The target is a PepSY domain-containing protein from Comamonadaceae.

Target sequence: MKTLTASRLATAALLALGACSSAFAHGKVECPEHPKAEWRPHTELQQKLEKEGWVVRRMEKTPTCYEVYAKDPQGKRIEAFFDPKTFERVEER

Starting antibody Fv, numbered sequentially along each chain: VH: QVQLVQSGAEVKKPGASVKVSCKASGYSDNFQFINWVRQAPRQGLEWMGMIAFDFGNTRYAQKFKDRVTMTRDTSTSTVYMELSSLRSEDTAVYYCARVELPDYYDDIREYWGQGTLVTVSS VL: DIVMTQTPLSLSVTPGQPASISCRSSESLLQGIGPNYLYWYLHKPGQPPQLLIYLVSNRYSGVPDRFSGSGSGTDFTLKISRVEAEDVGVYYCMQNTGRIGTFGGGTKVEIK

Folding the sequences together gives this model.
């Protein structure tokens, strides 16, 4: 004779830690800081993006990033920020 | 043909705000940057700021950054410039100018509104 | 913000004679990326400013070939090879190299 007993109890401890792990300034994107000597040439970033199918329209320096206005490979207009040493895209949160 | 049409002339008292609109017609596959430029009587042109139409990000001249706000409405192809805490020296003609950045193969394109006279009198 | 200084403040020119306007920036407009974002405008009373020259030396559509621009870095020049009556107005250089645009103080061109 089989009997099923459901047991249910989980103690949930909600820890809401409001640690801001991102260094955001409102209306500002910051890339990891690198000494200027470690910045790779912007032309290398442009070539990399164009090889990936981007159409680069304008590139600017911010204090910590390359800022790029481009069309992506699907033709979408993009404003994007890149780490000037690693060329990794940095996104605003 | 692309046209920028600005809102009409305004008369304001010191301490008030003014919001000038600039409406564009036509579609563009290029990035669009809307600049605001003013000229006070017997003075030169002053660049006030810019809004990137696609993204809404703004840049303001230091002189105006605490008093100016630029916004856009993508559904109506309209940008707005609001200047607060008006003073008599803000009496000027205010222009919007749309700058389109070319692709590698296109020329730059620039379109100006007709100007909006804002008079601030005490 | 980058300060743009124009000289002279005014020119009085005999029709058919050349004119030259100088513009100097407080900082290099080459700022490490791209061409100099330097523009020349003509502003006539009662009209919006008219773009004449973009990116230092390129004539905007419809601008006569008597207008030419040159320069690099901090020093820029607009030349009018033969001034005509329709060229009267105030000329401005303008830069938007970085994130903030600025105009020069203007040069008024008149016919003698």
């Amino acid at each position: 004779m089989k009997t099923l007993t459901a047991s249910r109890l989980a103690t949930a401890a909600l820890l809401a830690l409001g640690a801001c792990s991102s260094a955001f300034a409102h209306g500002k994107v910051e890339c990891p800081e690198h000494p200027k000597a470690e910045w790779r040439p912007h032309t290398e970033l442009q070539q990399k993006l164009e090889k990936e199918g981007w159409v680069v329209r304008r590139m600017e320096k911010t204090p910590t990033c390359y800022e790029v206005y481009a069309k992506d490979p699907q033709g979408k207009r993009i404003e994007a920020f890149f780490d000037p040493k690693t060329f990794e895209r940095v996104e605003e949160r | 043909q692309v046209q920028l049409v600005q809102s009409g002339a305004e008369v304001k008292k010191p301490g008030a705000s003014v919001k000038v609109s600039c409406k564009a017609s036509g579609y563009s596959d290029n990035f669009q940057f809307i600049n605001w430029v003013r000229q006070a009587p017997r003075q030169g042109l002053e660049w006030m700021g810019m809004i990137a139409f696609d993204f809404g990000n703004t840049r303001y001249a230091q002189k105006f950054k605490d008093r100016v706000t630029m916004t856009r409405d993508t559904s109506t192809s309209t940008v707005y410039m609001e200047l607060s805490s008006l003073r008599s020296e803000d009496t000027a003609v205010y222009y919007c100018a749309r700058v389109e950045l070319p692709d590698y193969y296109d020329d730059i394109r620039e379109y100006w509104g007709q100007g909006t006279l804002v008079t601030v009198s005490s | 913000d980058i300060v743009m200084t124009q000289t002279p403040l005014s020119l009085s020119v005999t029709p058919g004679q050349p004119a030259s306007i100088s513009c100097r920036s407080s900082e290099s407009l080459l700022q490490g990326i791209g061409p100099n974002y330097l523009y020349w405008y003509l502003h006539k009373p009662g009209q919006p400013p008219q773009l004449l020259i973009y990116l230092v030396s390129n004539r905007y559509s419809g601008v006569p070939d008597r207008f030419s621009g040159s320069g690099s870095g901090t020093d820029f020049t607009l030349k009018i090879s033969r001034v005509e009556a329709e060229d009267v107005g105030v000329y401005y250089c303008m830069q938007n190299t970085g994130r903030i645009g600025t105009f020069g103080g203007g040069t008024k061109v008149e016919i003698k």

All structures and binding effects here are computed predictions, not measurements.

Our first mutant is VL I33D+T97D. VL I33, in CDR-L1, nestles against target H42, M59, E60, K61 and Y66, while VL T97, in CDR-L3, has no stable partner. When we assess the pair, the binder is predicted to underperform the starting design, which remains our template, the best design so far. The mutant cannot be placed reliably, but a charged aspartate plausibly suits this site less than a nonpolar isoleucine.

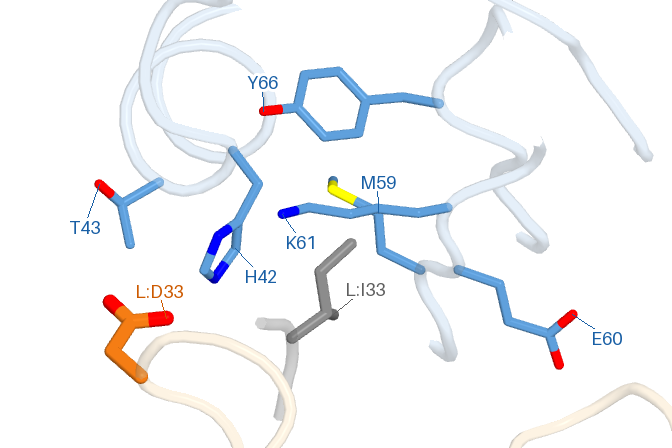
VL I33D is overlaid on the template's pose near target H42, M59 and Y66, with the old side chain gray, the new one orange and the target's residues blue. Here and below, any dashes link polar atoms that lie close in one sampled model; the description keeps to bonds found in a majority of the models.

Next comes VH Y104D + VL I33S, which changes the same isoleucine and a CDR-H3 tyrosine with no consistent contact. If we make these mutations, the binder is expected to hold the target less strongly. Again the pose is uncertain. Serine is uncharged, so lost nonpolar bulk may be enough to hurt, though the tyrosine could matter too.

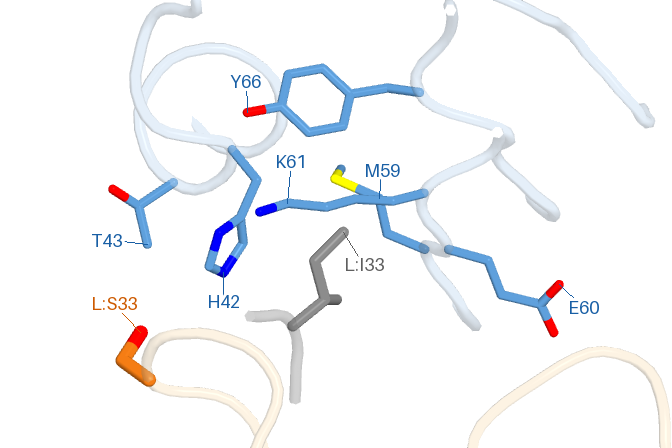
VL I33S is overlaid on the template's pose beside target H42, M59, K61 and Y66.

In VH F33I + VL R99K, we replace a CDR-H1 ring that rests on target Y69 and a CDR-L3 arginine that forms salt bridges with target E60 and E67. Owing to these mutations, the modelled complex weakens greatly. There is no dependable structure to explain why. Both mutations preserve chemical class, which suggests that shape matters at one or both sites.

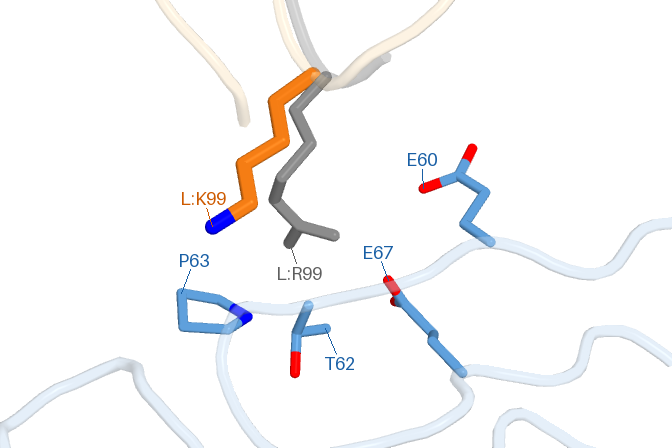
VL R99K is laid onto the template's pose near target E60 and E67.

Now take VH R59K+L101N. VH R59, in CDR-H2, pairs with target E60 and E67 and hydrogen-bonds to target Y69; VH L101, in CDR-H3, leans on target R58. On assessment, the mutant is predicted to perform much like the template, which we keep. The binder shifts, the lysine finds no steady partner, and the asparagine only grazes target R57. CDR-H3 loses two polar links, while VL R99 settles against target R58. Apparently the replaced contacts are dispensable, or the shift compensates.

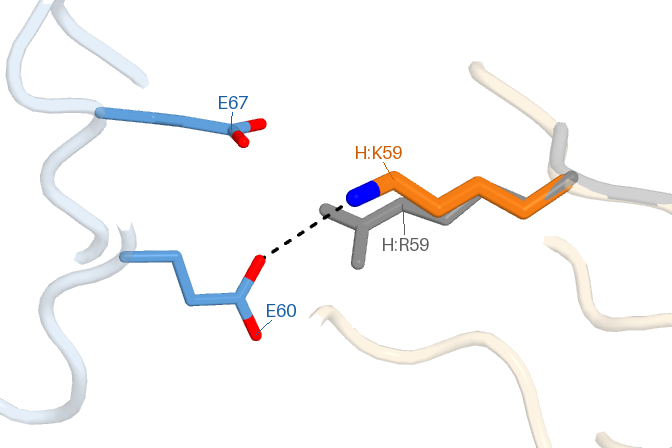
VH R59K appears near target E60 and E67, with the template laid onto the new pose.

VH S28E+D54S changes two neighbours of target R77: VH S28 in CDR-H1 brushes it, and VH D54 in CDR-H2 lies against it in a salt bridge. With these mutations, we expect weaker binding. The pose moves, the glutamate makes no lasting contact, and the new serine scarcely reaches the arginine. VH D29 also loses its bridge to target K71. It seems an added acid nearby cannot replace a well-placed one.

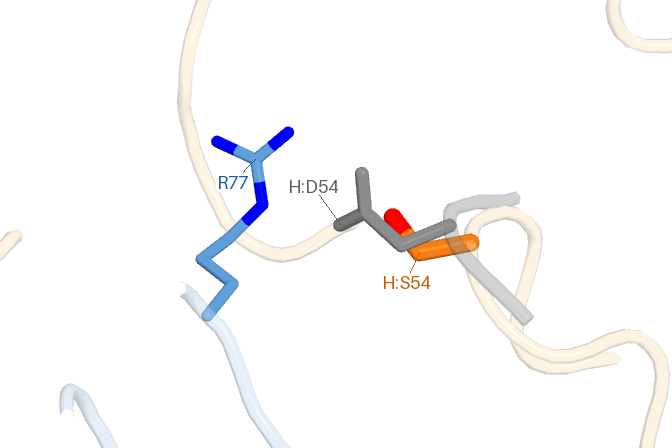
VH D54S is shown beside target R77.

With VL Y37H+R99N, we change a CDR-L1 tyrosine lying against target R58 and the arginine that bridges target E60 and E67. The predicted complex stays about as stable as before, and the template stands. In a shifted pose, the histidine skims target E60, while the asparagine touches that glutamate and hydrogen-bonds to target R58. VH R59 loses its bridge to target E60, but new contacts from VH F33 and the backbones of VL Q31 and G98 may offset the losses.

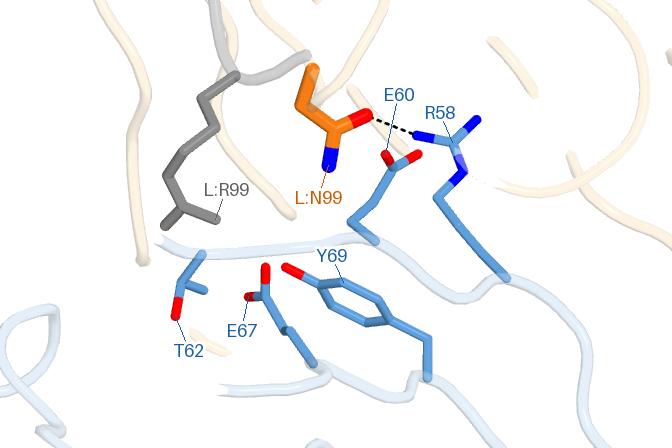
VL R99N is shown among target R58, E60, E67 and Y69.

VH R59K + VL R99F replaces both arginines that pair with target E60 and E67. Assessed together, these mutations give a binder predicted to outperform the template, and it becomes our new template. The pose adjusts, the phenylalanine lies against target R58, E60 and Y69, and VL N96 gains a hydrogen bond to target R58. The lysine has no firm contact. Charged side chains have hydrocarbon stems, and covering those with a ring may be worth more than exposed salt bridges, though neither mutation is tested alone.

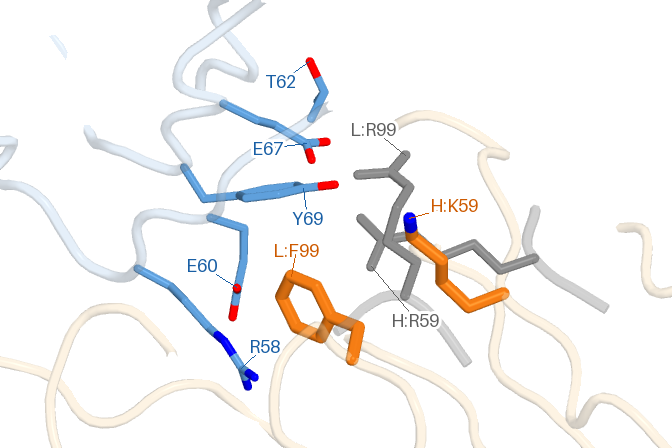
VL R99F and VH R59K are shown with target R58, E60, E67 and Y69.

From here we try VH D29R + VL I33D. VH D29, in CDR-H1, bridges to target K71 and makes a backbone hydrogen bond to target R77; VL I33 still occupies its site by target H42 and Y66. If we introduce both, predicted binding falls sharply. The binder shifts, the arginine keeps only the backbone bond, and the aspartate just reaches target H42 and T43. Lost packing and a positive charge facing basic residues probably both contribute.

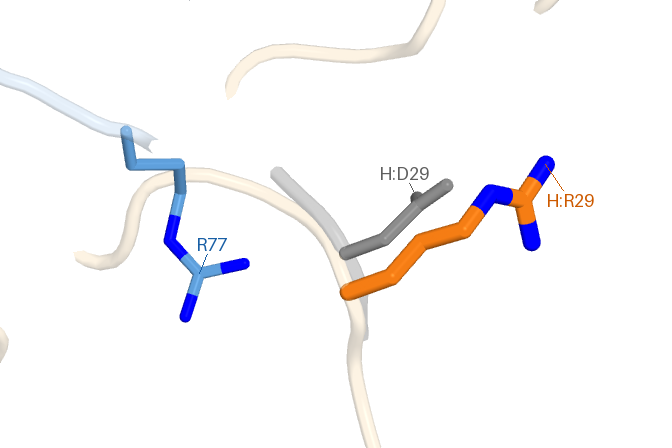
VH D29R appears beside target R77, with the template laid onto the new pose.

Consider VH F31Q + VL G98H. VH F31, in CDR-H1, spreads across target R57, Y69, A70, R77 and I78, whereas VL G98, in CDR-L3, lightly touches target R58 and E60. As a result of this pair, the computed complex weakens. The glutamine still meets target R57 and R77 and hydrogen-bonds to the backbone of target A70. The histidine bonds to target E60, but VL N96 loses a bond to target R58. The new polar contacts may not repay the loss of a broad aromatic face.

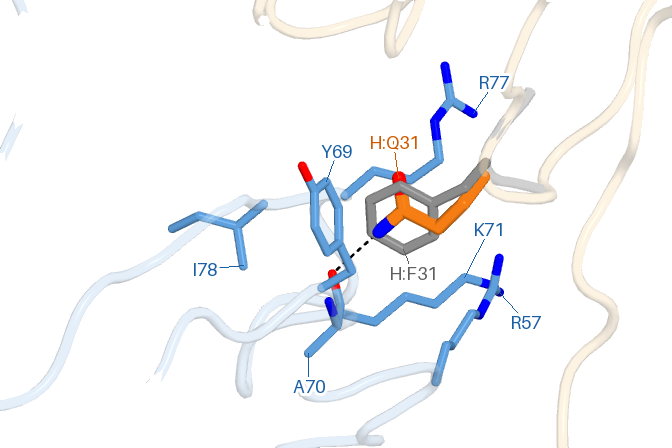
VH F31Q is shown among target R57, Y69, A70, R77 and I78.

In CDR-H2 we turn to VH F55Y+N57R. The phenylalanine sits against target Y69, I78 and E79, and the asparagine hydrogen-bonds to target Y69. Our assessment predicts that this mutant beats the template, so both mutations carry forward. The tyrosine trades its contact with target Y69 for a bond to the backbone of target R77, and VH A52 now meets target Y69. The arginine bridges to target E79 and E92, lies on target F81 and bonds to the backbone of target G27. Its length and charge appear well matched to this acidic patch.

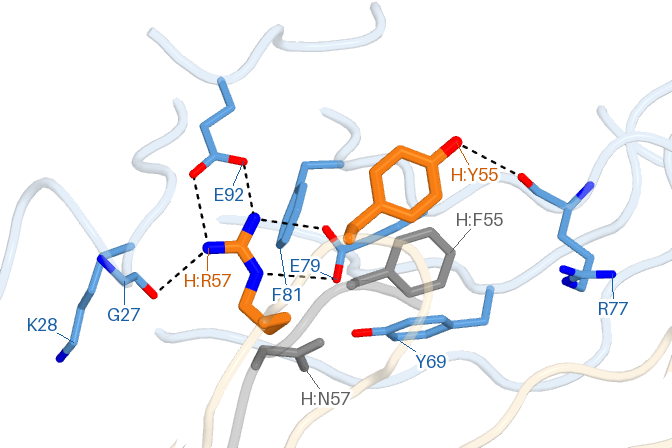
VH F55Y+N57R is shown with target G27, Y69, R77, E79, F81 and E92.

VL I33F+F99R enlarges the isoleucine by target H42 and Y66 and exchanges the ring on target R58, E60 and Y69 for the original arginine. Mutated this way, the binder is expected to bind far less strongly. Yet both positions keep their neighbours, and the arginine regains its salt bridges; only the contact between VH A52 and target Y69 disappears. The contacts do not explain so large a drop.

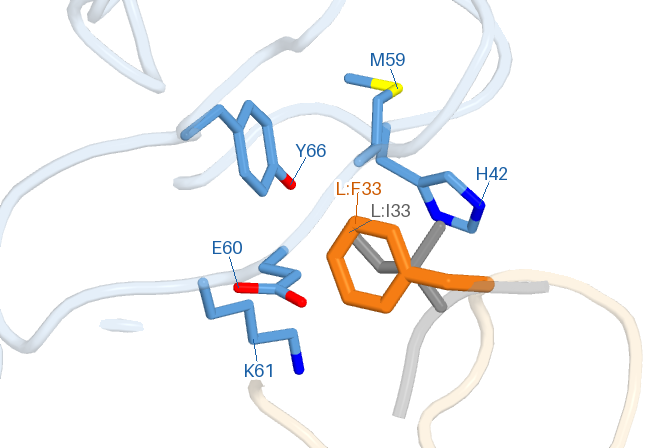
VL I33F is shown against target H42, M59, E60, K61 and Y66.

VH R57W + VL I33D replaces the arginine bridging target E79 and E92, along with the isoleucine covering target M59 and Y66. These mutations leave the modelled complex much weaker. In an altered pose, the tryptophan rests on target H26, the aspartate hydrogen-bonds to target H42 and T43, and VH Y55 lets go of target R77 and I78. Losing charge pairing and nonpolar packing together is the likely cost.

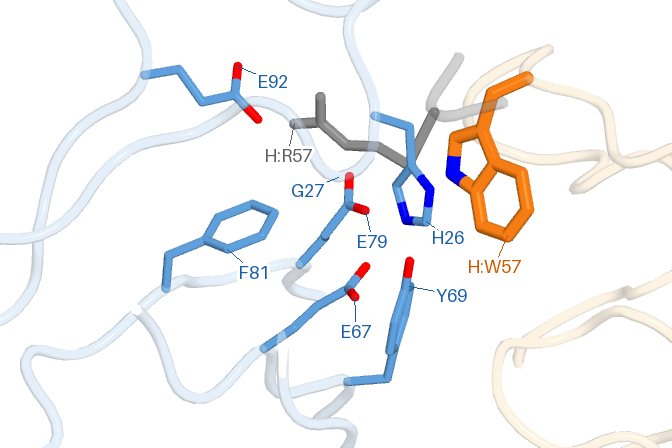
VH R57W is shown with target H26, E79, F81 and E92.

Then we have VL I33V+G98Q, which trims that same isoleucine and replaces a glycine making a backbone bond to target E60. Once assessed, the mutant falls short of the template in predicted binding. Valine keeps the same neighbours, glutamine keeps the backbone bond, and VL F99 even reaches target E67, so the contacts offer no clear cause. A looser fit or lost glycine flexibility could be responsible.

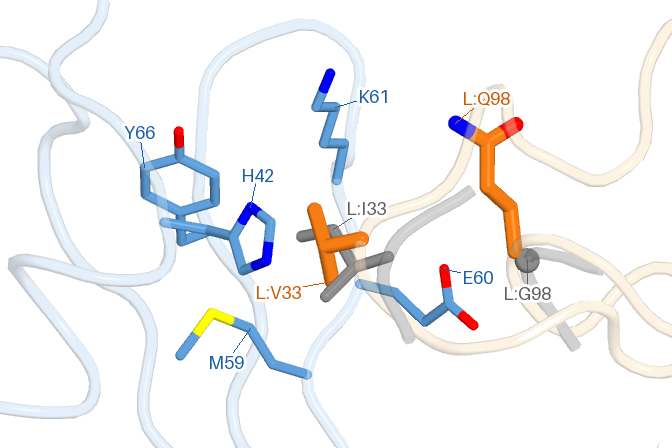
VL I33V+G98Q is shown with target H42, M59, E60, K61 and Y66.

VL G98K+F99Q changes that glycine and the adjacent ring covering target R58, E60 and Y69. If we make both mutations, we expect far weaker binding. The lysine loses the backbone bond, and the glutamine no longer reaches target Y69. VH A52 and VL N96 also lose contacts, while target E67 switches its salt bridge from VH K59 to VH R57. The result fits a role for the ring, although the lysine may share the blame.

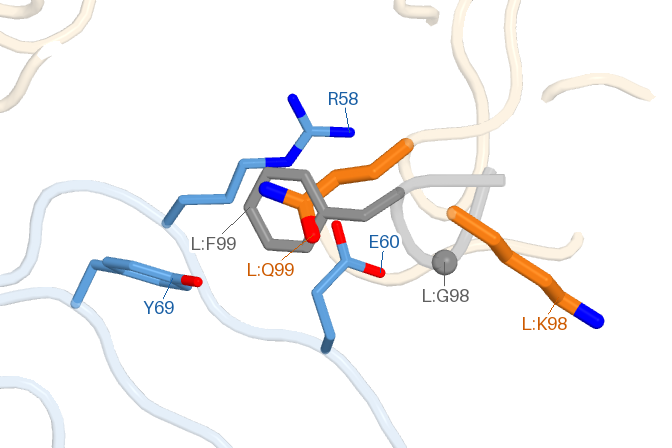
VL G98K+F99Q is shown beside target R58, E60 and Y69.

Now look at VH Y55F+P102L. The tyrosine touches target I78 and E79 and bonds to the backbone of target R77; the CDR-H3 proline makes a backbone bond to target R57. Owing to this pair, the predicted complex strengthens, and the mutant becomes the template. The restored phenylalanine lies against target Y69, R77, I78 and E79, while the leucine only brushes target R57. The hydroxyl looks unnecessary, but the gain could come from ring packing or from freeing the loop of proline.

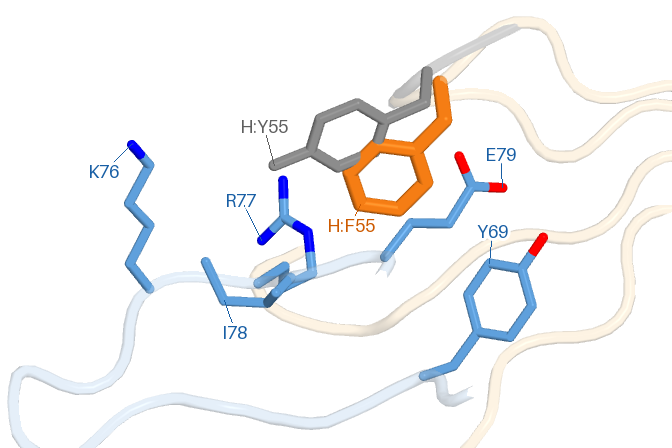
VH Y55F is shown with target Y69, R77, I78 and E79.

VH F33W + VL F99W enlarges two rings that touch target Y69, the VL one also covering target R58 and E60. When assessed, this binder is predicted to trail the template. Both tryptophans keep those contacts, and VL W99 adds a hydrogen bond to target E67. The contacts leave the decline unexplained, though crowding is possible.

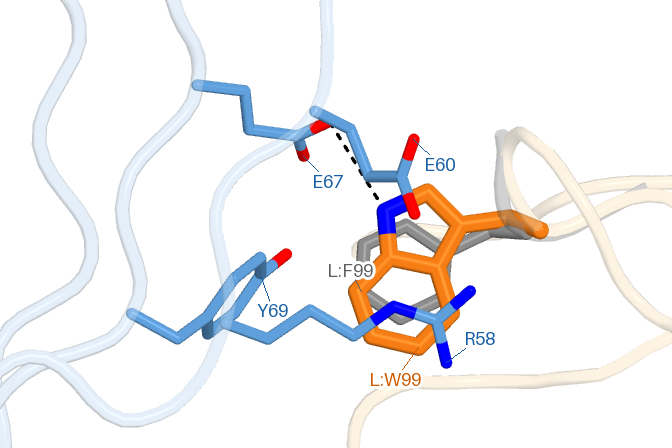
VL F99W is shown among target R58, E60, E67 and Y69.

The best design overall therefore carries VH N57R+R59K+P102L and VL R99F. It is predicted to bind far better than the start, with a confidently modelled interface.

Its sequence is: VH: QVQLVQSGAEVKKPGASVKVSCKASGYSDNFQFINWVRQAPRQGLEWMGMIAFDFGRTKYAQKFKDRVTMTRDTSTSTVYMELSSLRSEDTAVYYCARVELLDYYDDIREYWGQGTLVTVSS VL: DIVMTQTPLSLSVTPGQPASISCRSSESLLQGIGPNYLYWYLHKPGQPPQLLIYLVSNRYSGVPDRFSGSGSGTDFTLKISRVEAEDVGVYYCMQNTGFIGTFGGGTKVEIK

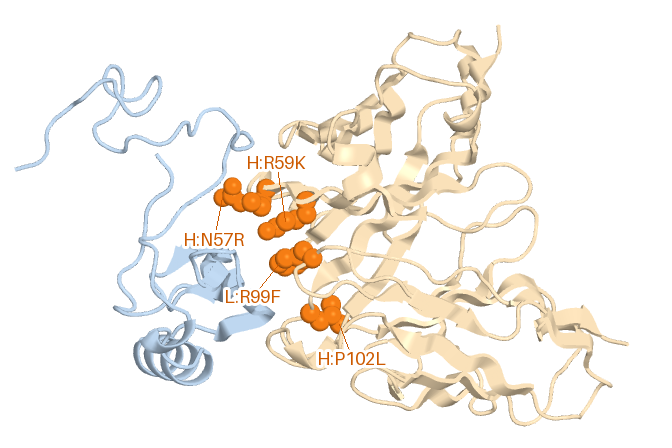
The whole final complex is shown with the target pale blue, the binder pale orange and the side chains that differ from the start as orange spheres.

So what does this target want? The predictions favor aromatic packing across its strands, centred on target Y69, with phenylalanines at VH 31, VH 33, VH 55 and VL 99. They also favor isoleucine at VL 33, against target H42, M59 and Y66. Around these they favor matched charges: aspartates at VH 29 and VH 54 for the basic patch of target K71 and R77, and arginine at VH 57 for target E79 and E92. VH K59 pairs with target E67 in the final model, and glycine suffices at VL 98 for a backbone bond to target E60.

Because the mutations come in pairs, each single preference is an inference. With that caution, the predictions argue against making VL 33 polar or changing its size, swapping the central rings for polar or aliphatic side chains, enlarging VH 33 and VL 99 together to tryptophan, and removing the acids that face target R77. They give little reason to trade a well-fitting nonpolar side chain for an extra hydrogen bond or salt bridge.